# Editing a minibinder against an ABM domain-containing protein

The target is an ABM domain-containing protein from Actinoplanes.

Target sequence: MAVFRILEATARPGAVARLSDLVVRQEQDIVARAPGIVFVQSLRSGDRVMAVSSWASVEDMQRYLDRPETGDFYRALPELLMGVPSVRTYEVISP

Its site combines a helical surface, including L65, Y74, R75, P78 and E79, with a largely nonpolar loop from L81 to P85. Two more arginines, R5 and R12, lie nearby.

The starting binder has 65 residues and meets this site with two helices: MVEEKIKEVQEQIKKYGDDWYYYLTHNARPPGVPPGMGPEEIFKEIQKLYKELDRLEKELEKEEQ

Every structure and binding outcome here is computed rather than measured. Each trial edits the parent, the best design so far. Target residues are labelled as such; all others are the binder's.

## Trial 1: L24V and I46K

What happens when L24 in helix 1 shrinks and I46 in helix 2 gains a charge?

Result: Binding is predicted to weaken greatly. In the parent, L24 rests against target Y74 and P85, and I46 against target P78. The variant cannot be placed reliably, so its contacts are unknown.

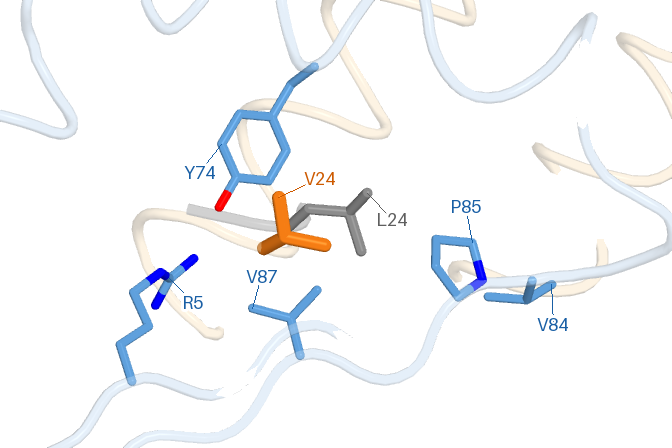
L24V beside target R5, Y74 and P85, with the old side chain gray, the new one orange and target residues blue. In every panel, a dashed line is a polar contact in that particular model; the text follows the consensus of the predictions, so the two can differ.

## Trial 2: W20T and E40L

How do threonine in helix 1 and leucine in helix 2 fare?

Result: This is a poorer predicted binder. W20 hydrogen-bonds to the backbone of target Y74 and covers target P78, V84 and P85, whereas threonine hardly reaches the surface. Position 40 still meets target V84, so the lost ring is the likelier cause.

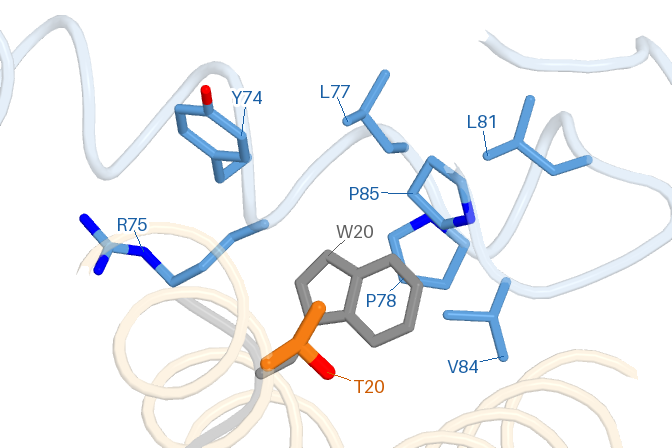
W20T near target Y74, P78 and P85.

## Trial 3: L24P and Y50I

What follows from proline in helix 1 and isoleucine in helix 2?

Result: The pair is predicted to weaken binding. Position 24 trades target P85 for V87, while I50 adds target P78. Nearby, Y21 loses its hydrogen bond to the backbone of target L65, perhaps because proline distorts helix 1.

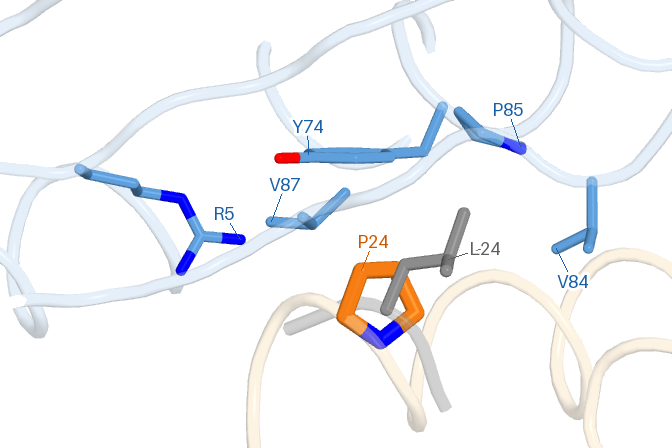
L24P near target Y74, P85 and V87.

## Trial 4: H26D and E40G

What if helix 1 gains an aspartate and helix 2 a glycine?

Result: A much poorer predicted binder emerges. Position 26 only grazes the target before and after, and G40 loses most of the contact with target V84. These small changes do not explain so large a drop.

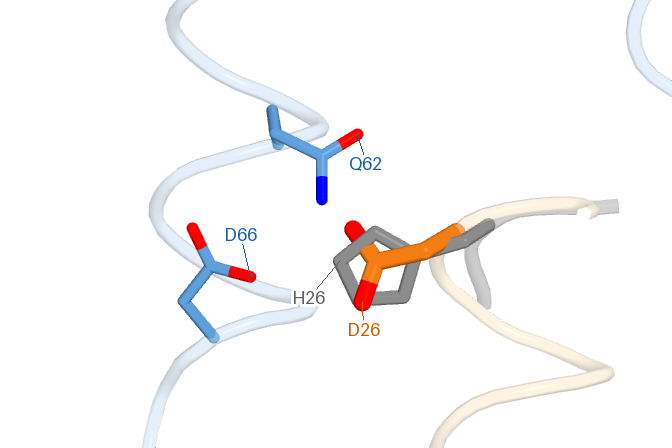
H26D near target Q62 and D66.

## Trial 5: D18S and W20F

How does helix 1 respond to one less charge and a smaller ring?

Result: The design is a better predicted binder and becomes the parent. S18 gives up a salt bridge to target R75. F20 loses tryptophan's hydrogen bond but keeps target P78 and P85, and Y21 gains target T70. Phenylalanine may fit these prolines better, though neither edit is tested alone.

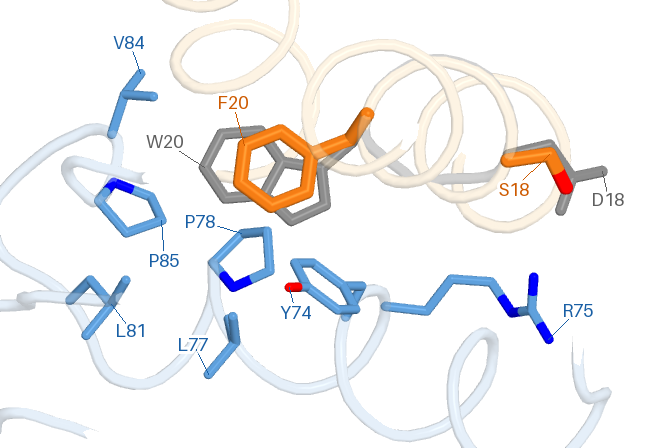
W20F and D18S near target R75, P78 and P85.

## Trial 6: Y21N and F43L

What comes of removing an aromatic ring from each helix?

Result: Predicted binding weakens. Y21 lies against target T70, G71 and Y74 and bonds to the backbone of target L65; asparagine retains only target Y74. L43 keeps most of its predecessor's contacts but loses target M82.

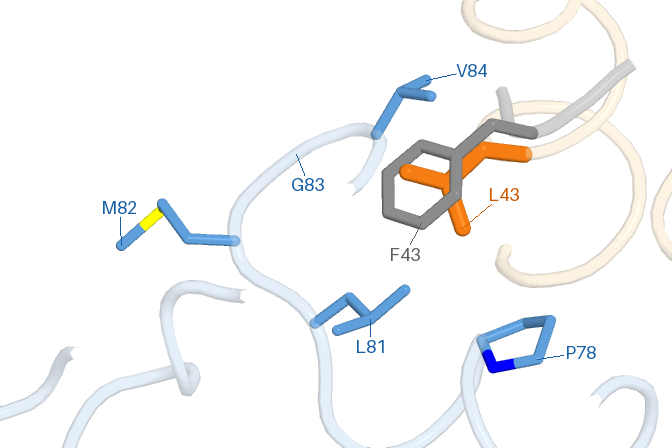
F43L beside target P78, L81, M82 and V84.

## Trial 7: F20Y and F43I

What do a hydroxyl at 20 and a branched side chain at 43 do?

Result: Together they make a far poorer predicted binder. Both parent phenylalanines meet the nonpolar patch around target P78. Burying a hydroxyl there could be costly, but the variant has no dependable bound model to confirm this.

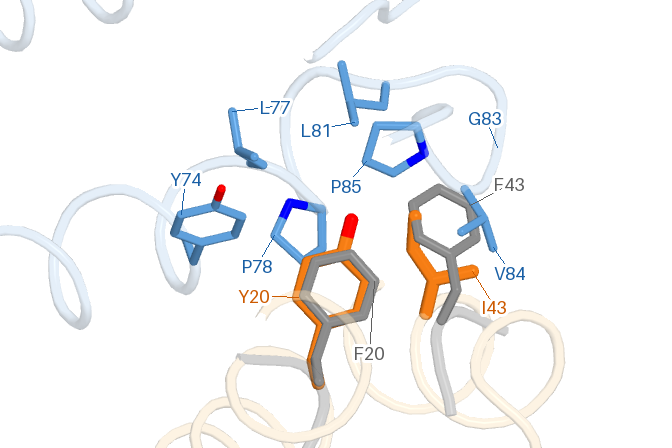
F43I and F20Y around target P78, V84 and P85.

## Trial 8: Y21M and E40K

How does a flexible side chain at 21 fare alongside a charge reversal at 40?

Result: These edits are predicted to weaken binding sharply. M21 still touches target L65, T70 and Y74 but lacks tyrosine's hydrogen bond, while K40 stays against target V84. L24 loses its backbone bond to target R5 and T25 loses its packing, suggesting that helix 1 sits less well.

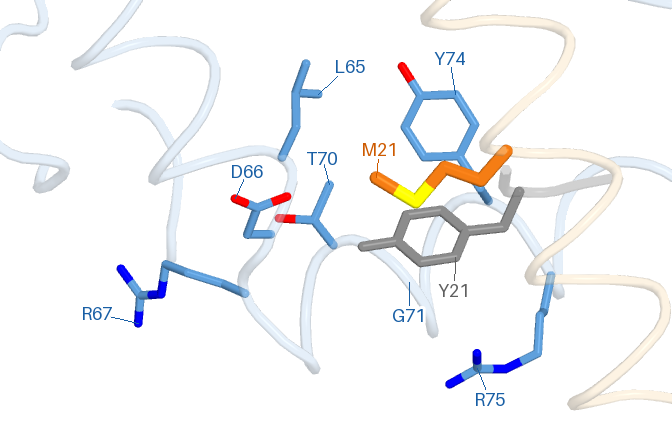
Y21M near target L65, T70 and Y74.

## Trial 9: Y21S and P39W

What if position 21 shrinks while position 39, in helix 2, grows?

Result: The variant is a much poorer predicted binder. Serine only skims the helical surface that tyrosine covers. W39 keeps target V84 and adds target P85, apparently too little to compensate.

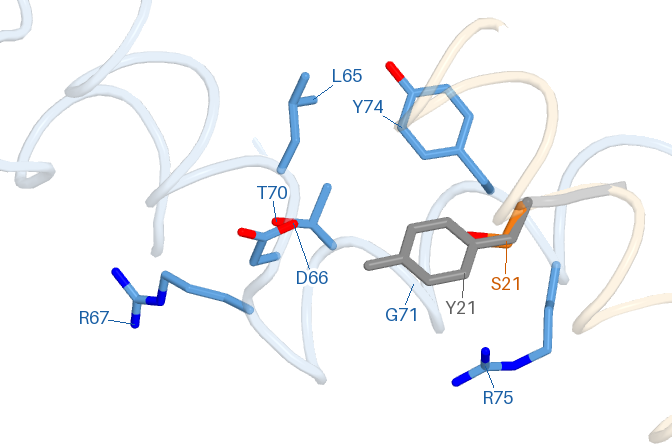
Y21S near target G71, Y74 and R75.

## Trial 10: P39R and E40A

What does a more positive helix 2 do?

Result: Binding is expected to weaken. Both parent residues lean on target V84; arginine maintains that contact, but alanine scarcely does. L24 also loses target P85, so looser packing along the loop may contribute.

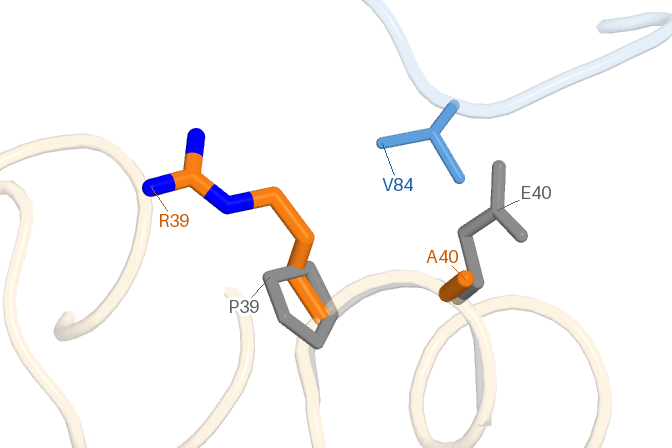
P39R and E40A beside target V84.

## Trial 11: F43L and Y50H

How do two smaller side chains in helix 2 fare?

Result: They are predicted to strengthen binding, and both carry forward. L43 releases target M82 but holds target P78, L81, G83 and V84, while F20 gains target L81. H50 meets target E79 as tyrosine did, and might suit that acidic neighbour better. Either edit could be responsible.

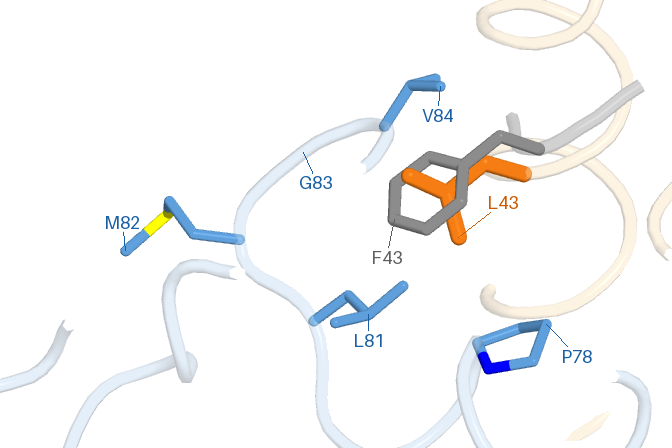
F43L against target P78, L81, G83 and V84.

## Trial 12: K14Y and L24M

What do tyrosine and methionine change in helix 1?

Result: This better predicted binder becomes the parent. Y14 lies against target R75, which lysine only brushed, and S18 now hydrogen-bonds to that arginine. Replacing a positive charge with a ring plausibly suits it. M24 keeps leucine's contacts and adds target V84, while F20 exchanges target L81 for Y74 and L77. The two edits' contributions cannot be separated.

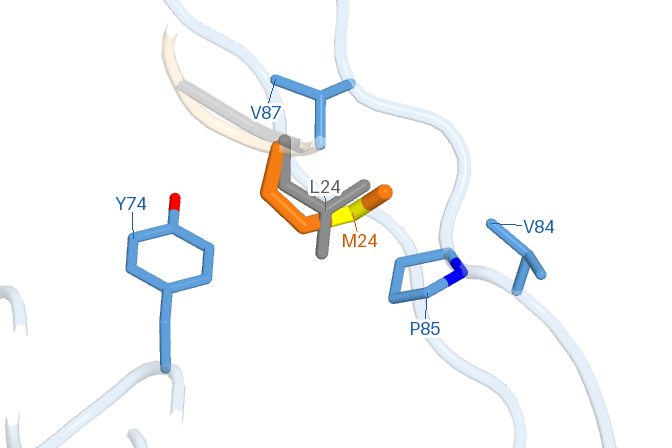
L24M near target Y74, V84 and P85.

## Trial 13: H50W and K51E

What follows from a larger ring and a reversed charge in helix 2?

Result: The outcome is a poorer predicted binder. W50 still meets target E79, and E51 removes a positive charge near target R12. These contacts offer no clear reason for the decline.

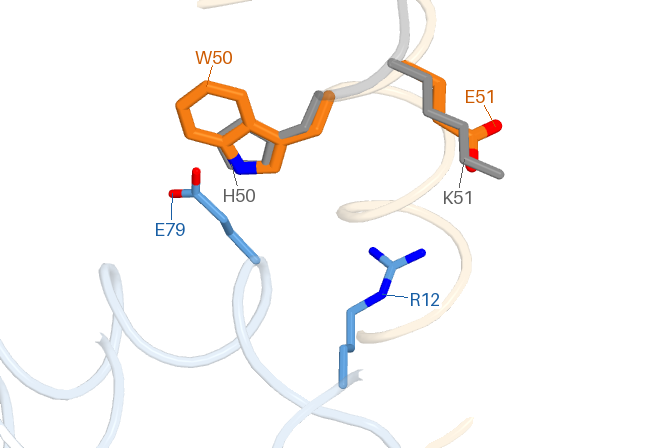
H50W and K51E near target E79 and R12.

## Trial 14: K51E and D54N

What if the same reversal comes with asparagine at 54?

Result: Predicted binding is essentially unchanged, and the parent stays. Relieving the like-charge pairing with target R12 brings no evident gain, and position 54 makes no lasting contact in either form. This points to H50W as the likely liability in trial 13.

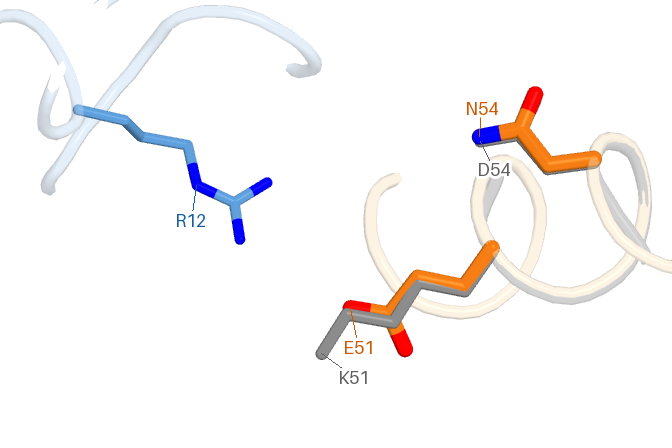
K51E and D54N, shown with target R12.

## Trial 15: Y14L and Y21Q

What happens when two tyrosines in helix 1 are replaced?

Result: Modelled binding weakens greatly. L14 lets go of target R75, and the S18 bond to it disappears. Q21 retains target G71 and Y74 but loses target T70 and the bond to target L65. Both losses may matter.

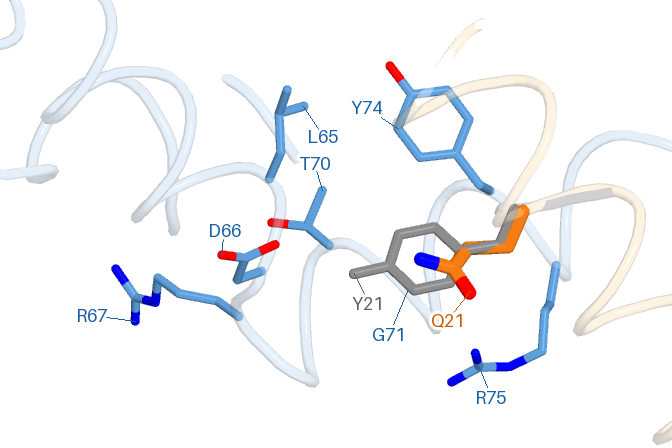
Y21Q near target L65, T70, G71 and Y74.

## Trial 16: Y21F and H50F

How does phenylalanine serve at both 21 and 50?

Result: It yields a poorer predicted binder. F21 preserves the ring's packing but has no hydroxyl to bond with target L65, and F20 loses target Y74. F50 still meets target E79, though without a polar group. Lost polarity at either position could explain the decline.

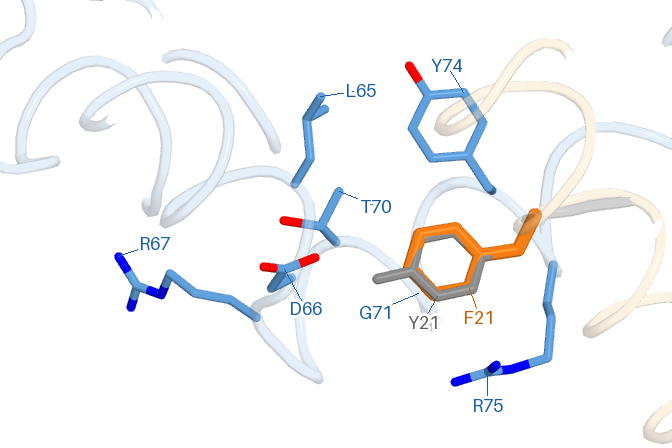
Y21F near target L65, T70, G71 and Y74.

## The final design

The best design comes from trial 12 and carries K14Y, D18S, W20F, L24M, F43L and Y50H. It is a far better predicted binder than the start, with a confidently modelled interface.

Final sequence: MVEEKIKEVQEQIYKYGSDFYYYMTHNARPPGVPPGMGPEEILKEIQKLHKELDRLEKELEKEEQ

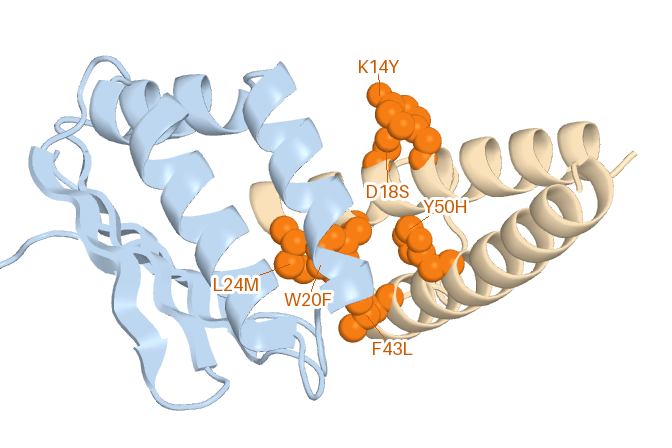
The final complex, with the target pale blue, the binder pale orange and side chains that differ from the start as orange spheres.

## What this target wants

In helix 1, the predictions favor tyrosine at 21, packing against target T70, G71 and Y74 while bonding to the backbone of target L65. They also favor phenylalanine at 20 and methionine at 24 over the patch formed by target Y74, P78 and P85, with Y14 and S18 engaging target R75.

In helix 2, they favor nonpolar L43 and I46 around target P78, the original P39 and E40 beside target V84, and histidine at 50 by target E79. Q47, never edited, bonds to the backbone of target P78 and L81.

Because the edits come in pairs, individual cautions are inferences. The predictions argue against replacing Y21 or E40, threonine or tyrosine at 20, valine or proline at 24, a charge at 46, and strongly hydrophobic side chains at 50.